Substitutions in a nanobody against a Pyramidobacter HTH domain

The target, an HTH cro/C1-type domain-containing protein from Pyramidobacter: MLTVVRFERLRRDVSVKDLAARTGVDAGRYRNFERGDKYRKLNDAELEGVAKCLSIPREMFADAKGAPRMMA

The starting nanobody: EVQLQASGGGFVQPGGSLRLSCAASGALDSSAFVGWFRQAPGKEREFVSAIEFESGGSHYYADSVKGRFTISRDNSKNTVYLQMNSLRAEDTATYYCAWITLTPSGRYHIYWGQGTQVTVSS

Predicted complex (target, then binder):
Amino acid sequence: MLTVVRFERLRRDVSVKDLAARTGVDAGRYRNFERGDKYRKLNDAELEGVAKCLSIPREMFADAKGAPRMMA
Amino acid sequence: EVQLQASGGGFVQPGGSLRLSCAASGALDSSAFVGWFRQAPGKEREFVSAIEFESGGSHYYADSVKGRFTISRDNSKNTVYLQMNSLRAEDTATYYCAWITLTPSGRYHIYWGQGTQVTVSS
């Protein structure tokens, strides 16, 4: 299924490798997060980094627990 | 309520081409996207491509289809097309179009249409 963060990354033509480099988030951790595994969360610093990289509010793509939001 | 119907599927040999159409009934707003998703047997539904429905609309592709698939729309109609070239066996799937909206609260909502079968086989 498609997570919000993956859709927003694709819209901006940002690769996972580039996002990881710009945010410092481990590429594997980020890839698992954007795949929508509900057991994969990012911490607050990671979420803020991704939010800044993609220029979207973190609550748009992650819930209060730090898990990825799905396209509904 | 928006209703979406994908059409244009069929059987084609590897290397062949197909053009899918997605017709939507109902009003679209300026934040709407129309997207294509596909689902192969035993796999999860996956994103293929999307286009913003407004004038000058940006378009996006999954890595697996970049350079082979082209999404477009007809400005005079509520219709989006997916031109699929250089088809491969792994493109075999039911293809769905979807209307994607962003609510004022910042949540995406997907309205799914019925699918059309694409089979790529020699």

The site combined the target's N-terminus (Met1, Leu2), a helical face (Val4, Phe7, Glu8, Leu10, Arg11), Met60 on another helix, and the C-terminal tail (Arg69, Met71, Ala72). The nanobody's CDR1, CDR2 and framework covered the area around target Leu2, Phe7 and Arg11, while CDR3 stretched from the helical face to the tail.

Nobody measured binding here; every structure and outcome came from a prediction model. Each candidate was built on and compared with the best design so far, which I call the template. Substitutions are always in the nanobody, numbered sequentially rather than by an antibody scheme.

1. Gly106 to Ser with Arg107 to Thr seemed to hurt predicted binding. Gly106 had grazed target Met60, and Arg107 had rested against target Arg69 despite their shared positive charge. Removing that repulsion might sound helpful, but the model could not place this variant reliably, and the starting design remained the template.

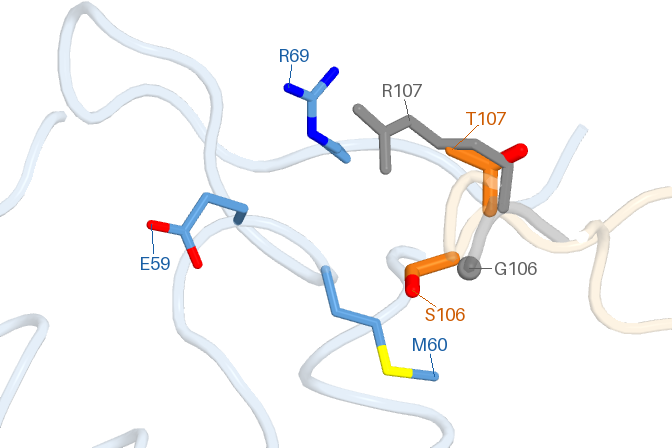
Gly106 to Ser and Arg107 to Thr near target Glu59, Met60 and Arg69, with old side chains gray, new ones orange and target residues blue. Only one of the repeated predictions is pictured each time, with dashes for its possible hydrogen bonds; the text counts only contacts that most of the models share.

2. The Phe33 to Trp variant was predicted to bind more strongly than the template. Both rings lay against target Phe7 and Arg11, and the larger indole probably covered them better. The gain came despite other nanobody residues losing contacts: Phe47 with target Phe7, and Glu52's salt bridge and Tyr60's hydrogen bond with target Arg11. Trp33 was carried forward.

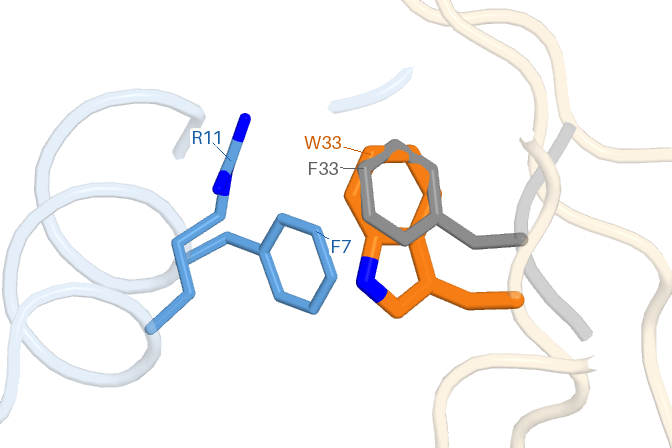
Phe33 to Trp beside target Phe7 and Arg11.

3. Put simply, Leu102 to Tyr, Arg107 to Tyr and Tyr108 to Ala made the modelled binding far weaker. No dependable pose emerged. Leu102 had touched target Met60, while Tyr108 had nestled among target Val4, Phe7, Glu8 and Met71 and hydrogen-bonded to Glu8 and Arg11. Alanine could replace little of that, which made it my main suspect, although it was not tested alone.

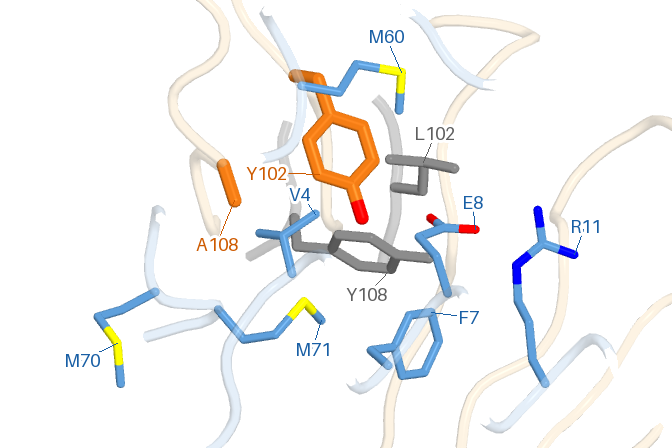
Tyr108 to Ala and Leu102 to Tyr with target Val4, Phe7, Glu8, Arg11, Met60 and Met71.

4. Combining Ile100 to Tyr, Leu102 to Met and Gly106 to Leu seemed to hurt predicted binding badly. Ile100 had only brushed target Met71, and the other two had sat by target Met60. The added bulk might have crowded CDR3, but with the placement uncertain, no single substitution could be blamed.

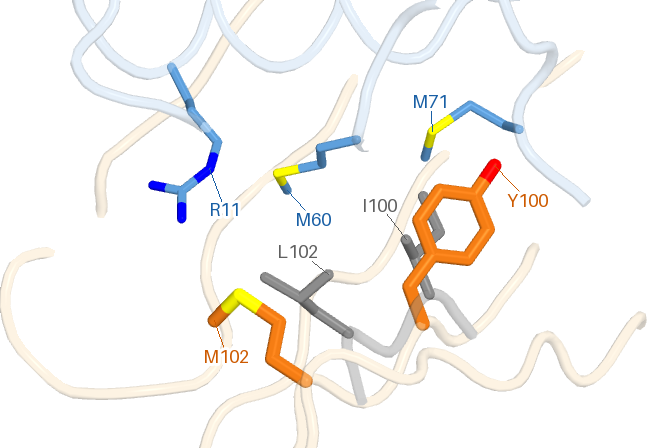
Ile100 to Tyr and Leu102 to Met laid onto the template's pose, near target Arg11, Met60 and Met71.

5. With Gly106 to Leu, Tyr108 to Leu and His109 to Phe, the nanobody was predicted to bind much less strongly. The model found no convincing arrangement. Gly106 and His109 had made only glancing contact with target Met60 and Ala72, respectively, so the most obvious loss was at 108, where leucine offered neither a ring nor a hydroxyl.

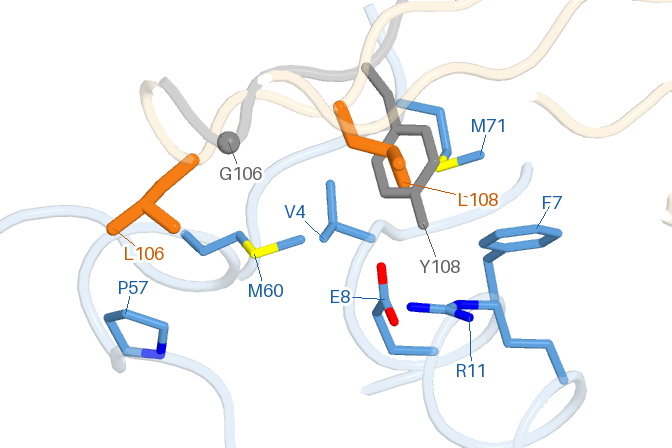
Tyr108 to Leu and Gly106 to Leu with target Val4, Phe7, Glu8, Pro57, Met60 and Met71.

6. Trp33 to Phe, Arg107 to Leu and Tyr108 to Asp made the nanobody stick far less tightly in the model. Its position on the target became uncertain. Besides undoing the gain at 33, this set put a negative charge where tyrosine had met target Glu8 and its hydrophobic neighbors, which could have outweighed any relief from the repulsion with target Arg69.

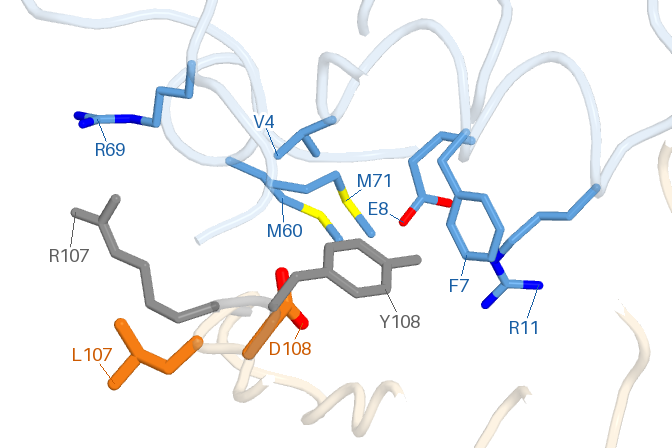
Tyr108 to Asp and Arg107 to Leu laid onto the template's pose, near target Phe7, Glu8, Arg11, Arg69 and Met71.

7. Asp29 to Ser, His109 to Glu and Ile110 to Asp together seemed very harmful to predicted binding. No trustworthy complex came out. Asp29 had made no lasting contact, but His109 had skimmed target Ala72 and Ile110 had lain against target Met71 and Ala72. Adjacent carboxylates were presumably a poor match for those nonpolar side chains.

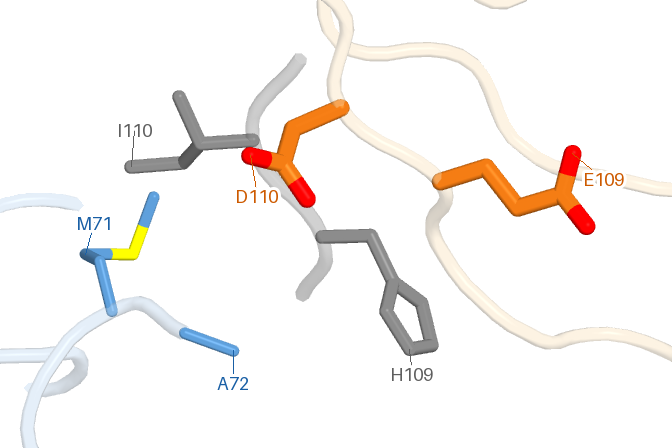
Ile110 to Asp and His109 to Glu laid onto the template's pose, beside target Met71 and Ala72.

8. The variant with Gly106 to Val and Tyr108 to Thr was expected to bind far more weakly than the template. It could not be docked with confidence. Threonine kept a hydroxyl, but was probably too short to reach target Glu8 and Arg11 or fill the tyrosine's space. Valine's own effect near target Met60 remained unknown.

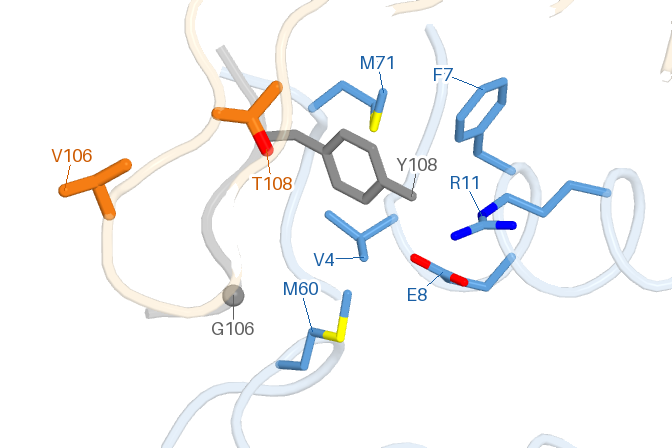
Tyr108 to Thr and Gly106 to Val laid onto the template's pose, near target Val4, Phe7, Glu8, Arg11, Met60 and Met71.

9. In short, Trp33 to Met loosened the predicted binding a great deal. This substitution alone cost the nanobody a well-defined pose. Methionine is hydrophobic but slim and flexible, which suggested that target Phe7 and Arg11 called for a flat aromatic face.

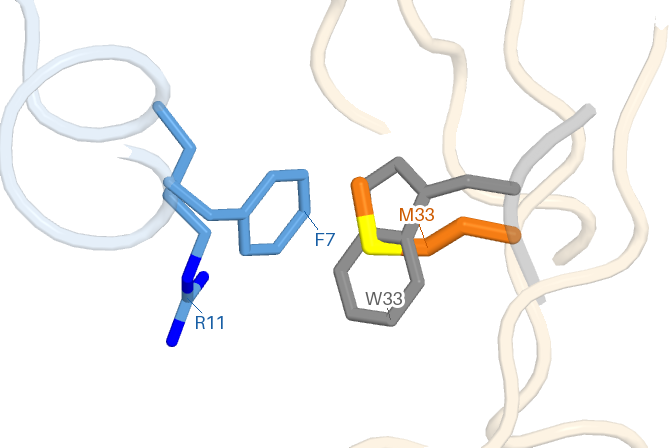
Trp33 to Met beside target Phe7 and Arg11.

10. Trp33 to Asp seemed to do major damage to predicted binding. An acid might in principle have paired with target Arg11, but no reliable pose formed. Aspartate presumably left target Phe7 uncovered, and opposite charge did not make up for the missing ring.

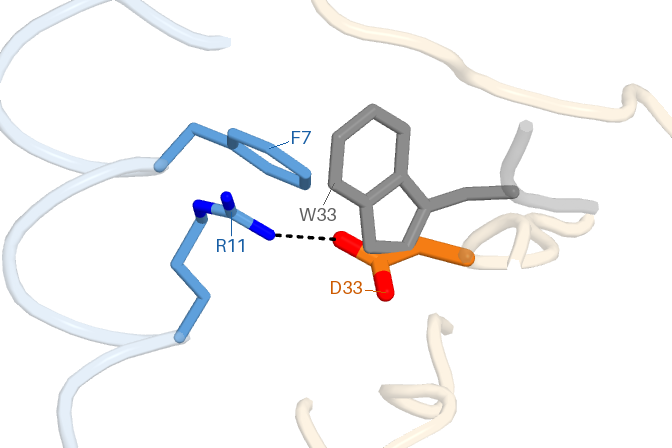
Trp33 to Asp beside target Phe7 and Arg11.

11. It seemed from the model that Trp33 to Glu, Thr101 to Arg and Ser105 to Gly gave a much weaker binder. The placement was again unresolved. Neither Thr101 nor Ser105 had held a steady contact, so losing the ring against target Phe7 and Arg11 was the likeliest cause, in line with candidates 9 and 10.

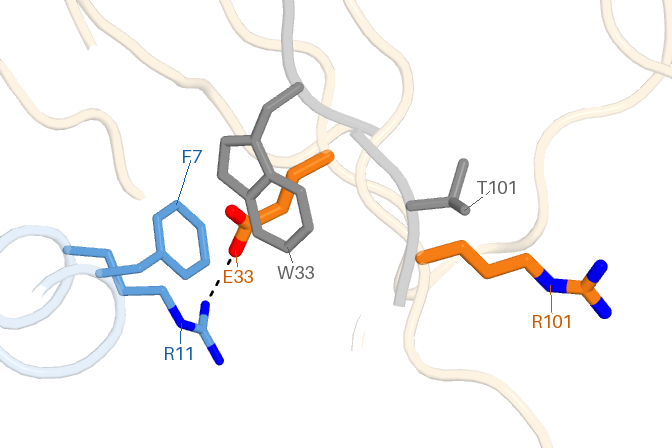
Trp33 to Glu and Thr101 to Arg, with target Phe7 and Arg11.

12. Arg107 to Lys with Tyr108 to Phe made the nanobody hold on less tightly in the prediction. It adopted a different pose, with Lys107 making no consistent contact and Phe108 lying against target Ser55, Ile56 and Pro57. Since phenylalanine lacks the hydroxyl that had bonded to target Glu8 and Arg11, I suspect that group helped fix the original orientation, though the lysine could have contributed to the shift.

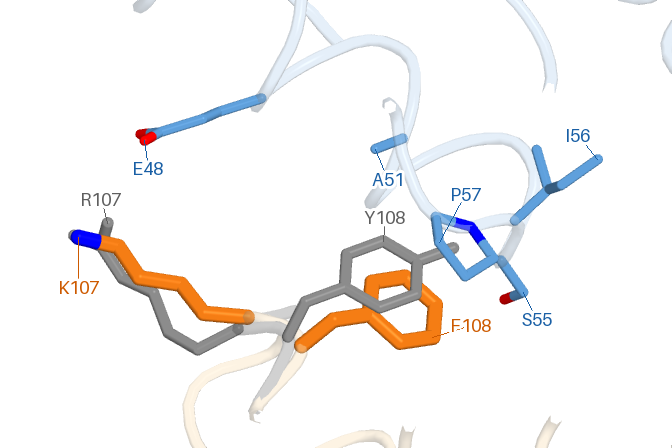
Tyr108 to Phe and Arg107 to Lys, with the old binder laid onto the new pose, near target Glu48, Ala51, Ser55, Ile56 and Pro57.

13. Ile100 to Val, Gly106 to Ser and Tyr108 to His seemed to set predicted binding back sharply. The model settled on no clear complex. The first two positions had only light contacts with target Met71 and Met60. Histidine kept a ring at 108, but a shorter, more polar one that probably could not both cover target Val4 and Phe7 and reach Glu8.

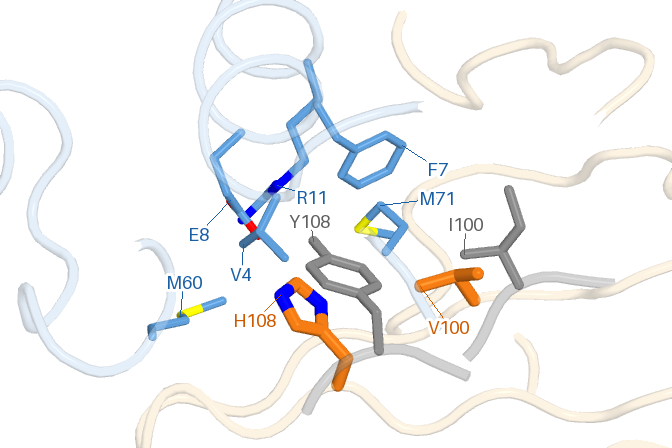
Tyr108 to His and Ile100 to Val with target Val4, Phe7, Glu8, Arg11, Met60 and Met71.

14. The variant carrying Val34 to Ile, Ser55 to Gly and Gly106 to Leu was predicted to bind more strongly than the template. Nanobody positions 34 and 55 made no regular target contact before or after, whereas Leu106 settled against target Pro57 and Met60, where glycine had hardly reached Met60. That hydrophobic contact was a plausible explanation, though indirect effects of the other two could not be excluded. Leu106 had also appeared in candidates 4 and 5, so their losses probably came from its companions. All three substitutions were carried forward.

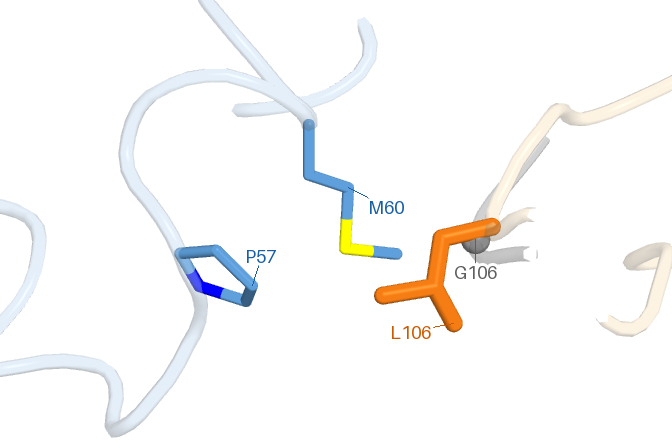
Gly106 to Leu beside target Pro57 and Met60.

15. Put simply, Asp29 to Ser with Ile110 to Leu tightened the modelled binding. Position 29 stayed clear of the target, and Leu110 kept the contact with target Met71 but gave up Ala72. These contacts did not explain the improvement. Ser29 had also been in candidate 7, which pointed toward the acidic residues as the problem there. Both substitutions joined the template.

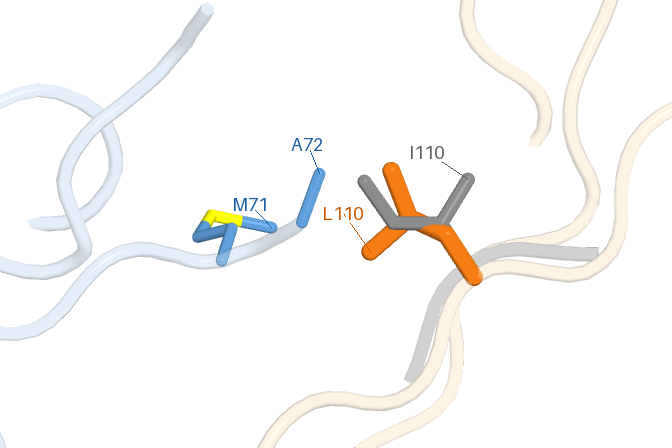
Ile110 to Leu beside target Met71 and Ala72.

16. Tyr108 to Ile seemed to hurt predicted binding severely. Tyrosine had still been wedged among target Val4, Phe7, Glu8 and Met71, hydrogen-bonding to Glu8, and without it no credible pose remained. As a lone substitution, this was the cleanest evidence that hydrophobicity was not enough at 108.

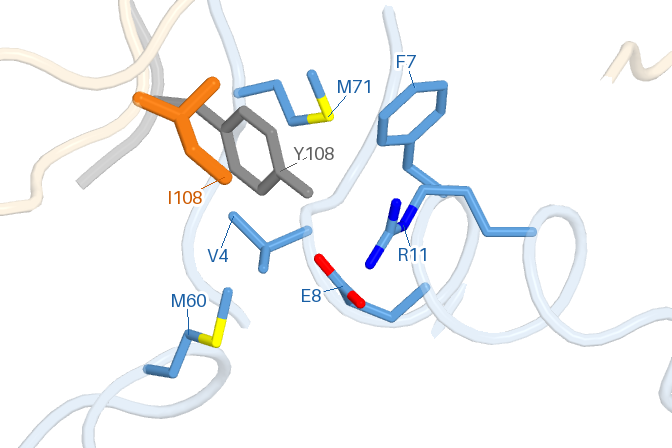
Tyr108 to Ile laid onto the template's pose, near target Val4, Phe7, Glu8, Arg11, Met60 and Met71.

17. With Ile100 to Met, Leu106 to Phe and Leu110 to Phe, the nanobody was expected to bind far less strongly. Yet Met100 reached target Phe7, Phe106 kept target Pro57 and Met60, and Phe110 touched target Met71 and Ala72. Elsewhere, nanobody Arg107 pressed against the like-charged target Arg69, Arg45 lost its backbone hydrogen bond to target Met1, and Phe47 lost touch with target Leu10. The bulkier CDR3 may have levered the framework away from the target.

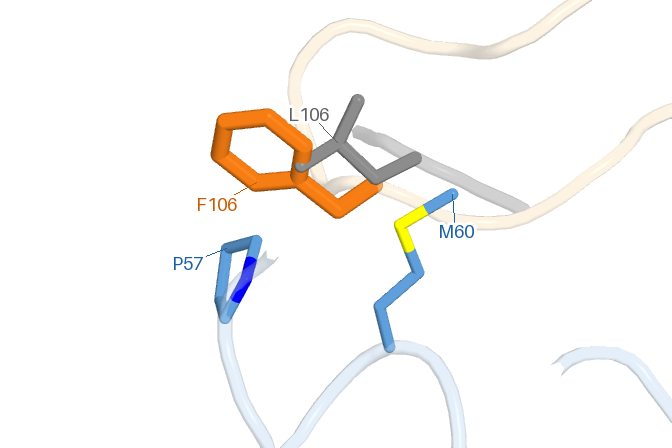
Leu106 to Phe beside target Pro57 and Met60.

18. Trp33 to Met, Leu106 to Tyr and Tyr108 to Thr left the nanobody sticking much less tightly in the model. No pose could be trusted. Both aromatic contacts with target Phe7 were gone, and Met33 alone had already caused a large loss, so little could be learned about tyrosine beside target Pro57 and Met60.

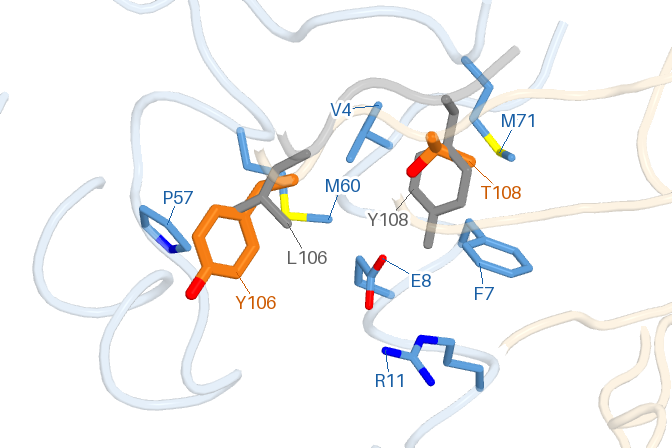
Tyr108 to Thr and Leu106 to Tyr with target Val4, Phe7, Glu8, Pro57, Met60 and Met71.

The best design overall was candidate 15, carrying Ser29, Trp33, Ile34, Gly55, Leu106 and Leu110. Its interface was modelled with confidence, and its predicted binding was far better than the starting design's.

Its sequence: EVQLQASGGGFVQPGGSLRLSCAASGALSSSAWIGWFRQAPGKEREFVSAIEFEGGGSHYYADSVKGRFTISRDNSKNTVYLQMNSLRAEDTATYYCAWITLTPSLRYHLYWGQGTQVTVSS

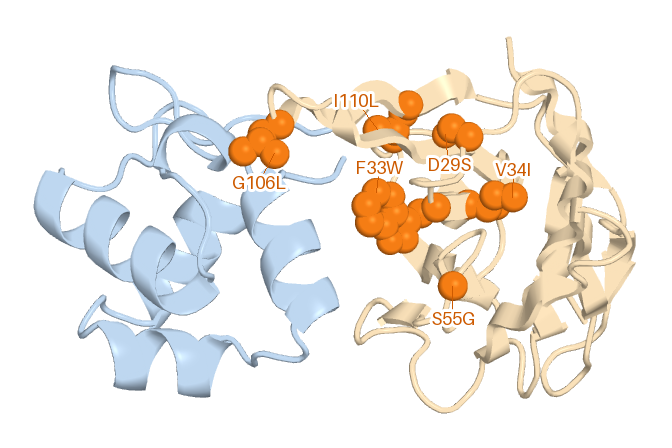
The final complex, with the target pale blue, the nanobody pale orange and side chains that differ from the start as orange spheres.

For this target, the predictions favored two aromatic anchors on the nanobody. Position 33 needed a broad ring against target Phe7 and Arg11, with Trp ahead of Phe. Position 108 did best with Tyr, whose ring sat among target Val4, Phe7 and Met71 and which hydrogen-bonded to target Glu8. Every candidate that replaced it fared worse, though most carried other substitutions too.

Around those anchors, the favored design used medium-sized aliphatic side chains: Leu102 on target Met60, Leu106 on target Pro57 and Met60, and Leu110 on target Met71. The framework also contributed, with Phe37 and Phe47 on target Leu2, Phe47 and Tyr60 on target Leu10, Tyr60 also on target Phe7 and Arg11, and Arg45's backbone bonded to target Met1.

The predictions argued against non-aromatic residues at 33, replacing Tyr108, acids at 109 and 110 together, and enlarging 100, 106 and 110 at once. Nanobody Arg107 remained near target Arg69, but it was never changed alone, so whether relieving that repulsion would help stayed an open question.